# Reading a Nanobody Interface on RimM

The surface covered here combines a greasy helix, a few strands and a run of loops that ends in a cluster of acidic residues. It belongs to the ribosome maturation factor RimM from Micrococcaceae, a protein that helps assemble the small ribosomal subunit; the chain shown may be only one of its domains. The binder is a nanobody, a single antibody domain that makes contact mainly through three loops, CDR1, CDR2 and CDR3.

Target sequence: MRLQVARIGKPHGIRGEVTVQVLTDVPDDRFAPGEVLHVIDGPVKTLTVTKSRWNKTILLVDFAEIKDRNMAETFRQAHLEIEVTGEEESASDEWYEHELLDLKVIHDGKQVGVITALRTNPAQDLLVFKDLNGEEVYLPFVDEFVPDVDPEAGTVTITPPAGLLELNQGEEEK

Starting binder sequence: QVQLVESGGGLVQAGGSLRLSCAASGSISSFLLTGWYRQAPGKQRELVAAININGRIKYADSVKGRFTLSRDNAKNTVYLQMNSLKPEDTAVYYCNVLHYSLYWGQGTQVTVSS

Predicted starting complex, target first:
Amino acid sequence: MRLQVARIGKPHGIRGEVTVQVLTDVPDDRFAPGEVLHVIDGPVKTLTVTKSRWNKTILLVDFAEIKDRNMAETFRQAHLEIEVTGEEESASDEWYEHELLDLKVIHDGKQVGVITALRTNPAQDLLVFKDLNGEEVYLPFVDEFVPDVDPEAGTVTITPPAGLLELNQGEEEK
Amino acid sequence: QVQLVESGGGLVQAGGSLRLSCAASGSISSFLLTGWYRQAPGKQRELVAAININGRIKYADSVKGRFTLSRDNAKNTVYLQMNSLKPEDTAVYYCNVLHYSLYWGQGTQVTVSS
């Protein structure tokens, strides 16, 4: 069975690195060096990961077969898939970003922020909200951390890991 | 799928220092949260220090000025430098990360004798 793991975005730099829209809940495994991915609607059948790196929530990938920016451009919007055995389910939440925008984020009965975005992908959705100091918080959109969404009340209730909310009030890393 | 291995604990005299390490199997620069928690016998687990994806660090009030959290992205390792240790710092120290799920290390014992 094949699973989608990414859609290739724009080239980054001149050496053939590309941005990818992540469509997997285990991107660090799927884009590890040496992984071979099937290309759908692209100029070649397979791409082999040589390196991947995160820039915050944006994944950048180098492939052995893509040697420069001009070649990288030919892969824009191509989909990447893997062959998997067994059942790997990508349980996507059924919420769209527009349904969540501007909802009040409630923790322990108090508003701690306002939803500003949903970074969607199968089973790896990140809820993005701005805290009361205007700083962004990223929270995996899963039942453990987001037990209730109530559009009629205009609220999203969260149970985040201890410390997550307080960190934006902390010191900058030196 | 993130594996965490703590090291660097042990027995130390009050006023001494230890450096804890937490080696991760994934890229630590992509973790939404990385930190150290501790649990003394009969007490609840408490945050010691953590860093988020935005590079902000929070310390517990009880360790501020004595403990320093740092990381080495090339080694995928997070460090906790613990200076001026006190007997009340005695606990099992756990590395914790958030990367789509919560992951915990097995813990490393720190014992501070008076």

Numbers run sequentially along each chain, not by an antibody scheme. The structures are computed, and so are the outcomes: each one sums up how a prediction model sees the interface, and none is a laboratory measurement.

In the starting model, the binder's L33 and L98 sit against the target's helix residue L164, and L33 also meets L167. Binder residues L98 and L102 cover the target's F145 and P161. At the acidic end, the binder's R71 forms a salt bridge with the target's E173, while R56 pairs with E135. Each variant below changes the working design, which at first is this starting binder.

## CDR2: positions 58 and 55

The first substitution is K58Y, near the end of CDR2. In the K58Y variant, predicted recognition of the target is poorer than in the working design. K58 rests against the target's L167, whereas Y58 has no reliably placed position. The bulky aromatic ring may simply not settle where the slimmer lysine chain did. K58 stays.

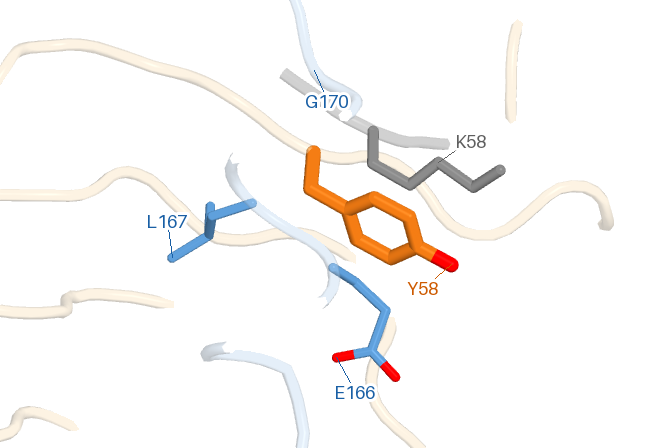
Close-up of K58Y, with the old side chain in gray, the new one in orange and the target's E166, L167 and G170 in blue. The close-ups each come from a single predicted structure, whose polar contacts are dashed; the text counts only contacts that most of the models share.

Next comes G55R, at the tip of CDR2. The complex formed by the target and the binder bearing G55R is likely tighter than with the working design. The backbone hydrogen bond between position 55 and the target's E173 survives the change, and the binder's K58 now also touches G170. A plausible reason is charge: arginine brings a positive group close to an acidic stretch. R55 is carried forward.

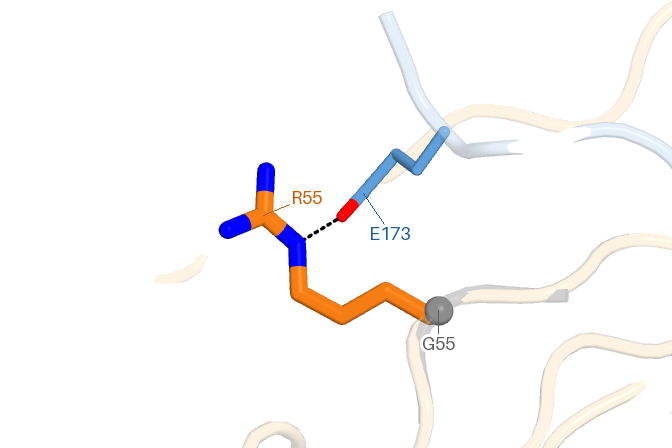
Close-up of G55R beside the target's E173.

## CDR3 and CDR1: positions 102 and 33

L102M exchanges one nonpolar side chain for another in CDR3. The predicted grip of the L102M variant on the target loosens. M102 meets the same two target residues as L102 did, F145 and P161, and the only listed loss is K58's contact with G170, some way off. These contacts do not really explain the result. L102 stays.

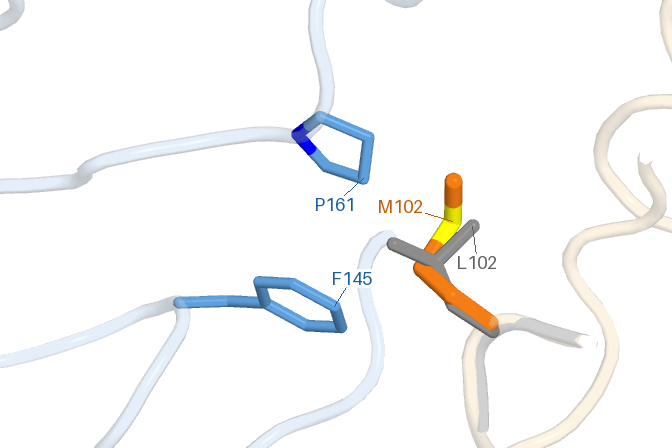
Close-up of L102M near the target's F145 and P161, with the old binder laid onto the new pose.

L33M makes the same kind of exchange in CDR1. In the L33M variant, predicted recognition of the target is improved over the working design. Both side chains lie against L164 and L167 on the target's helix, so the contact list barely changes. Methionine's flexible, unbranched chain may adapt better to this greasy surface. M33 joins R55 in the working design.

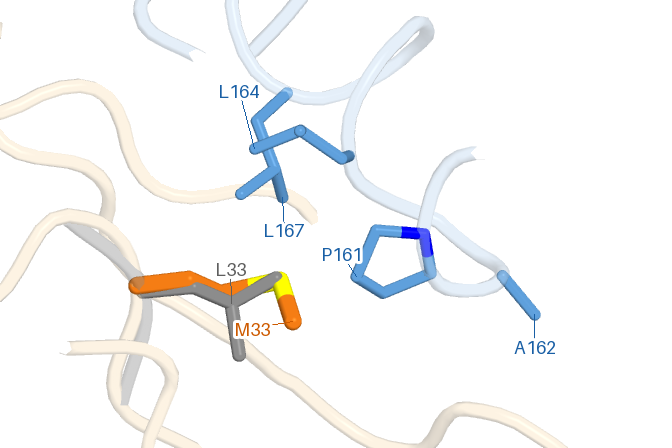
Close-up of L33M with the target's P161, A162, L164 and L167.

## CDR2 again, with a CDR3 partner

K58T returns to position 58 with a much shorter side chain. The complex formed by the target and the binder bearing K58T is likely looser than with the working design. K58 touches both L167 and G170 of the target; T58 keeps only L167. The shorter chain probably covers less of the surface. K58 stays.

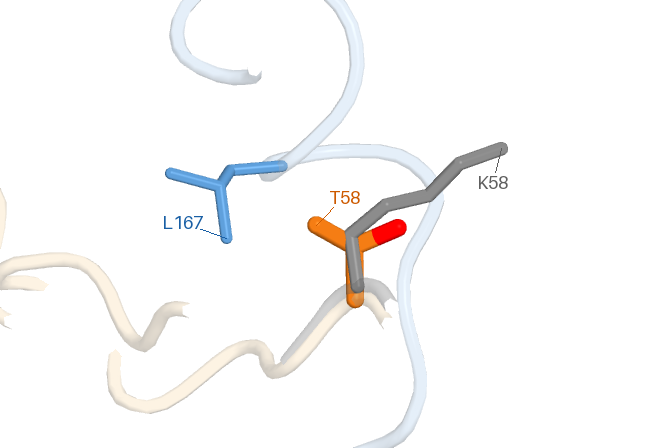
Close-up of K58T at the target's L167, with the old binder laid onto the new pose.

The next variant carries two substitutions, R55D in CDR2 and L98M in CDR3. Its predicted grip on the target loosens greatly. R55 had a backbone hydrogen bond, a salt bridge and packing, all with the target's E173, while L98 lay among P140, F145, P161 and L164. Neither D55 nor M98 is placed with confidence. An acidic residue facing E173 should be repelled, but the pair cannot show how much of the damage belongs to each change. Both are dropped.

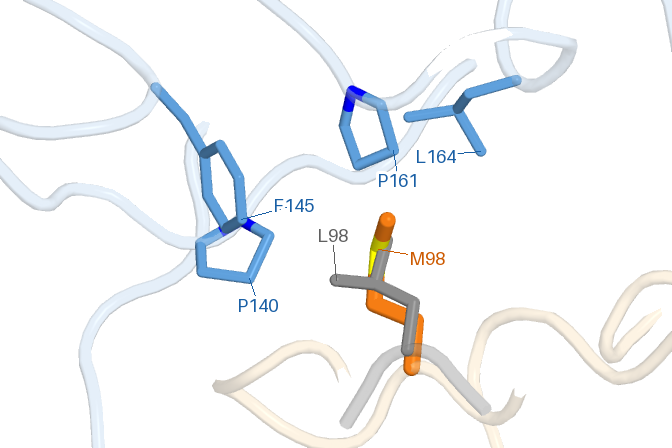
Close-up of L98M, laid onto the earlier design's pose, with the target's P140, F145, P161 and L164.

## The helix contact and the acidic end

M33R puts a charged side chain at position 33 of CDR1. In the M33R variant, predicted recognition of the target is far poorer than in the working design. R33 still touches L164 and L167, and its side chain even gains a hydrogen bond to the backbone of the target's A162, while the binder's K58 loses L167. The likely cost is a charge held against a nonpolar surface, which one new hydrogen bond does not repay. M33 stays.

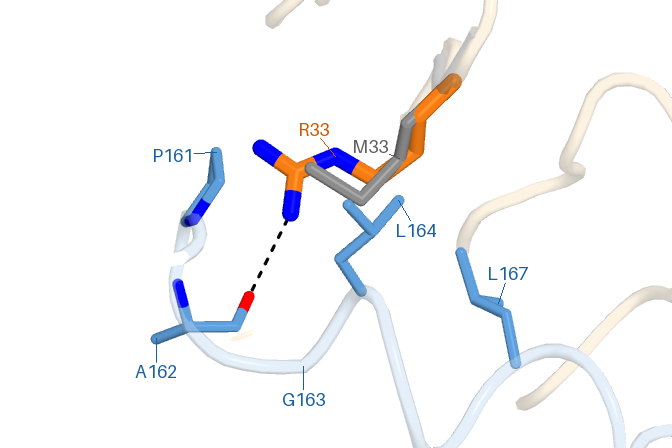
Close-up of M33R with the target's P161, A162, G163, L164 and L167.

R55G puts the original glycine back at the tip of CDR2. The complex formed by the target and the binder bearing R55G is likely looser than with the working design. G55 keeps the backbone hydrogen bond with E173 but gives up arginine's salt bridge and packing there. Since this is the only change, it supports the idea that the charged side chain itself contributes. R55 stays.

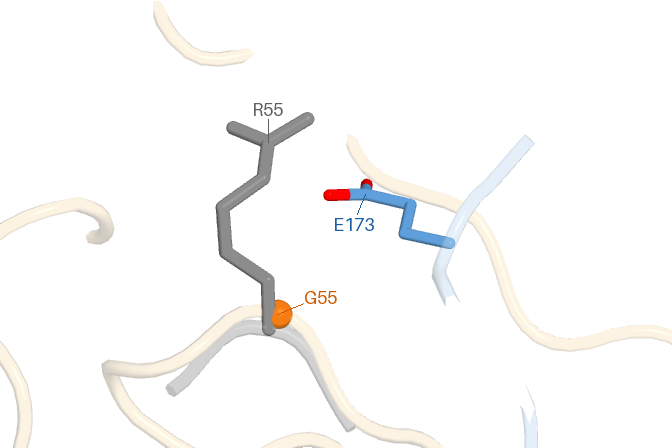
Close-up of R55G beside the target's E173, with the old binder laid onto the new pose.

M33I keeps position 33 nonpolar but makes the side chain stiffer and branched close to the backbone. The predicted grip of the M33I variant on the target loosens greatly. I33 still meets L164 and L167, yet contacts vanish elsewhere: the binder's L32 loses L126, R55 loses its salt bridge with E173, and L98 loses L164. Isoleucine's shape may fit less well here and disturb its surroundings. M33 stays.

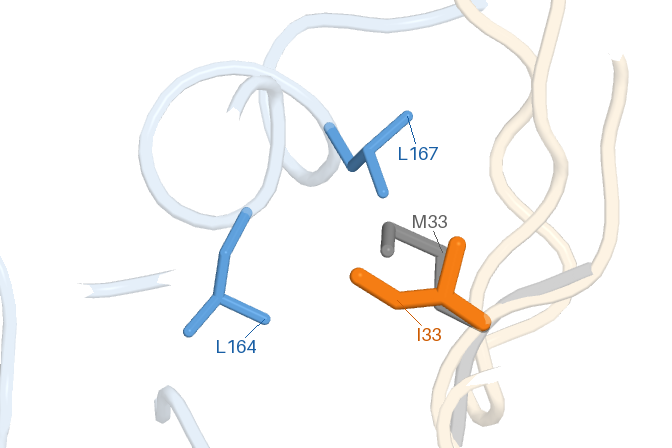
Close-up of M33I at the target's L164 and L167, with the old binder laid onto the new pose.

## The CDR2 face over the helix

A50L enlarges a small side chain at the start of CDR2. In the A50L variant, predicted recognition of the target is poorer than in the working design. L50 keeps L167 and adds G163, but the binder's I53 loses Y138 and N54 loses a hydrogen bond to the backbone of E136. The larger side chain may crowd the loop, so that a local gain is paid for nearby. A50 stays.

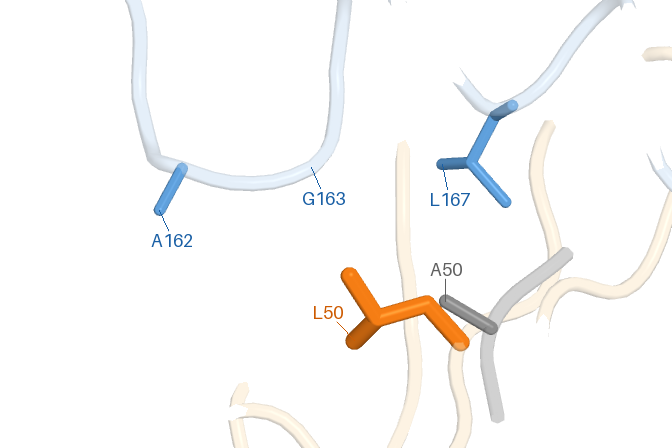
Close-up of A50L with the target's A162, G163 and L167.

N52G and K58T are now made together, both in CDR2. The complex formed by the target and the binder bearing the pair is likely tighter than with the working design. N52 had packed against L167 and hydrogen-bonded to N168; G52 only grazes L167. T58 gives up G170 but touches E166 as well as L167. Elsewhere, the binder's M33 gains P161 and G163 and L47 gains A162, while L32 loses L126 and Y138 and A50 loses L167. Smaller side chains may let the binder settle differently over the helix. K58T alone was predicted to be worse in this same background, so the benefit depends on the combination; N52G alone is untested. Both G52 and T58 are carried forward.

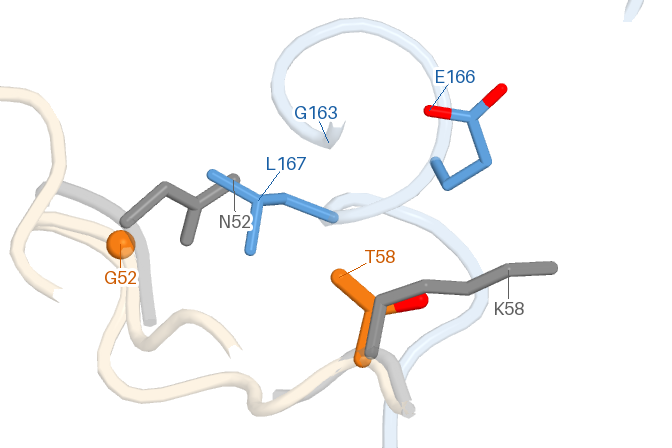
Close-up of K58T and N52G with the target's G163, E166 and L167, the old binder laid onto the new pose.

## The outer contacts of CDR3 and CDR2

L102Q places a polar side chain at position 102 of CDR3. The predicted grip of the L102Q variant on the target neither tightens nor loosens appreciably. Q102 still covers F145 and P161, though the binder's M33 loses P161. The position seems to tolerate some polarity, perhaps because glutamine is long enough to keep the same contacts. L102 stays.

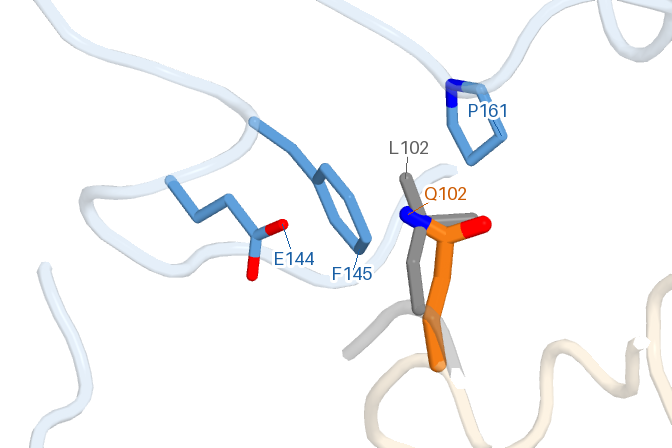
Close-up of L102Q with the target's E144, F145 and P161.

Y59H changes one ring for a smaller, more polar one at the end of CDR2. In the Y59H variant, predicted recognition of the target is about equal to that of the working design. Y59 leans on the target's E171, while H59 holds no lasting contact. That contact may therefore contribute little. Y59 stays.

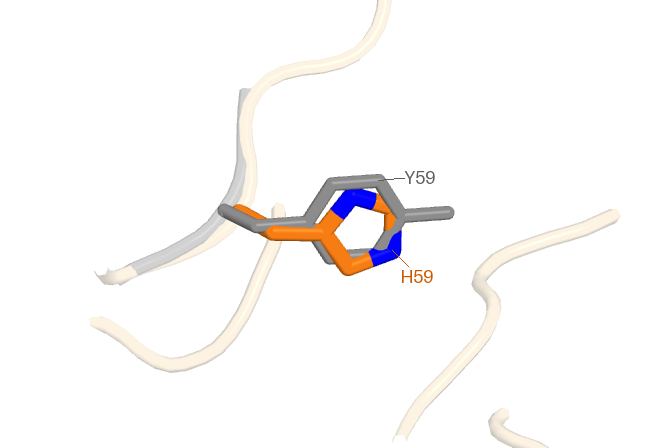
Close-up of Y59H, with the old binder laid onto the new pose and no target residue close enough to be drawn.

T58R in CDR2 is paired with Y100I in CDR3. The complex formed by the target and the binder bearing both is likely looser than with the working design. R58 touches the same E166 and L167 as T58. Y100 packs against A123 and Q124, whereas I100 only skims them and P140; the binder's M33 and L47 also lose G163. Losing the broad aromatic ring may matter, but the two effects cannot be separated. T58 and Y100 stay.

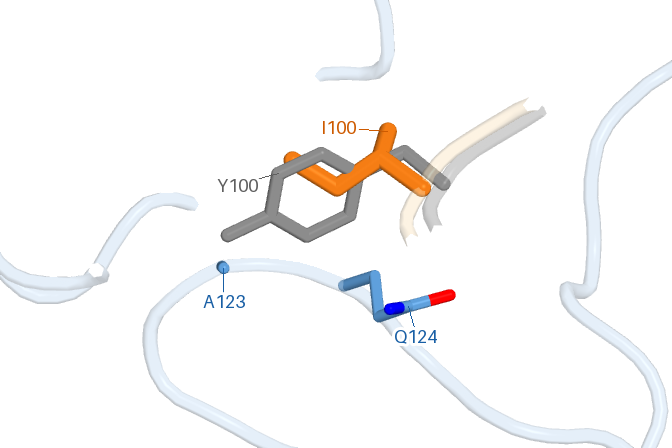
Close-up of Y100I at the target's A123 and Q124, with the old binder laid onto the new pose.

Y59R in CDR2 is combined with L102F in CDR3. The predicted grip of this variant on the target loosens. R59 forms a salt bridge with E171, and F102 keeps L102's contacts with F145 and P161; the one listed loss is the binder's L47 from G163. The contacts do not account for the result, nor do they say which change is responsible. Y59 and L102 stay.

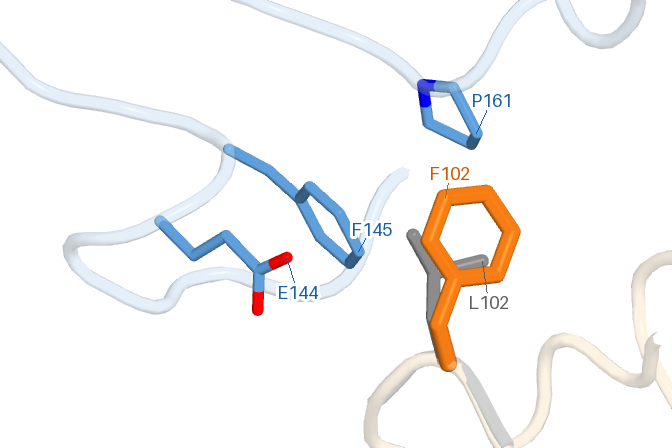
Close-up of L102F with the target's E144, F145 and P161.

## The finished interface

The best design overall is the one carrying L33M, N52G, G55R and K58T, and it is predicted to be far better than the starting binder.

Final binder sequence: QVQLVESGGGLVQAGGSLRLSCAASGSISSFLMTGWYRQAPGKQRELVAAIGINRRITYADSVKGRFTLSRDNAKNTVYLQMNSLKPEDTAVYYCNVLHYSLYWGQGTQVTVSS

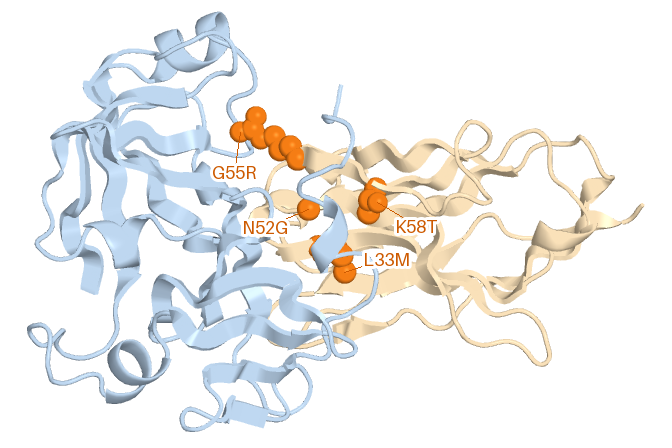
The whole final complex, with the target in pale blue, the binder in pale orange and the side chains that differ from the start as orange spheres.

## What this target wants from a binder

Over the helix, the predictions favor a flexible, nonpolar side chain at position 33: methionine does better than leucine, and far better than isoleucine or arginine. Position 50 is best kept small. At 52 and 58, glycine and threonine are favored as a pair, since threonine alone falls short.

Facing the acidic end, position 55 favors arginine over glycine, and an acidic residue there looks risky, though aspartate was tried only alongside L98M. R56 and R71, never varied, keep their modelled salt bridges with E135 and E173 from start to finish.

In CDR3, L98 covers a greasy patch and Y100 lies along A123 and Q124. Keeping both is the cautious choice, because their replacements were tested only in pairs. Position 102 favors leucine over methionine and accepts glutamine about equally. Position 59 accepts histidine; arginine at 59 and phenylalanine at 102 remain unresolved, having been tried only together.

The broader lesson is to avoid charge against the helix, bulk where the loop lies close, and any trust that one new contact guarantees a better predicted interface.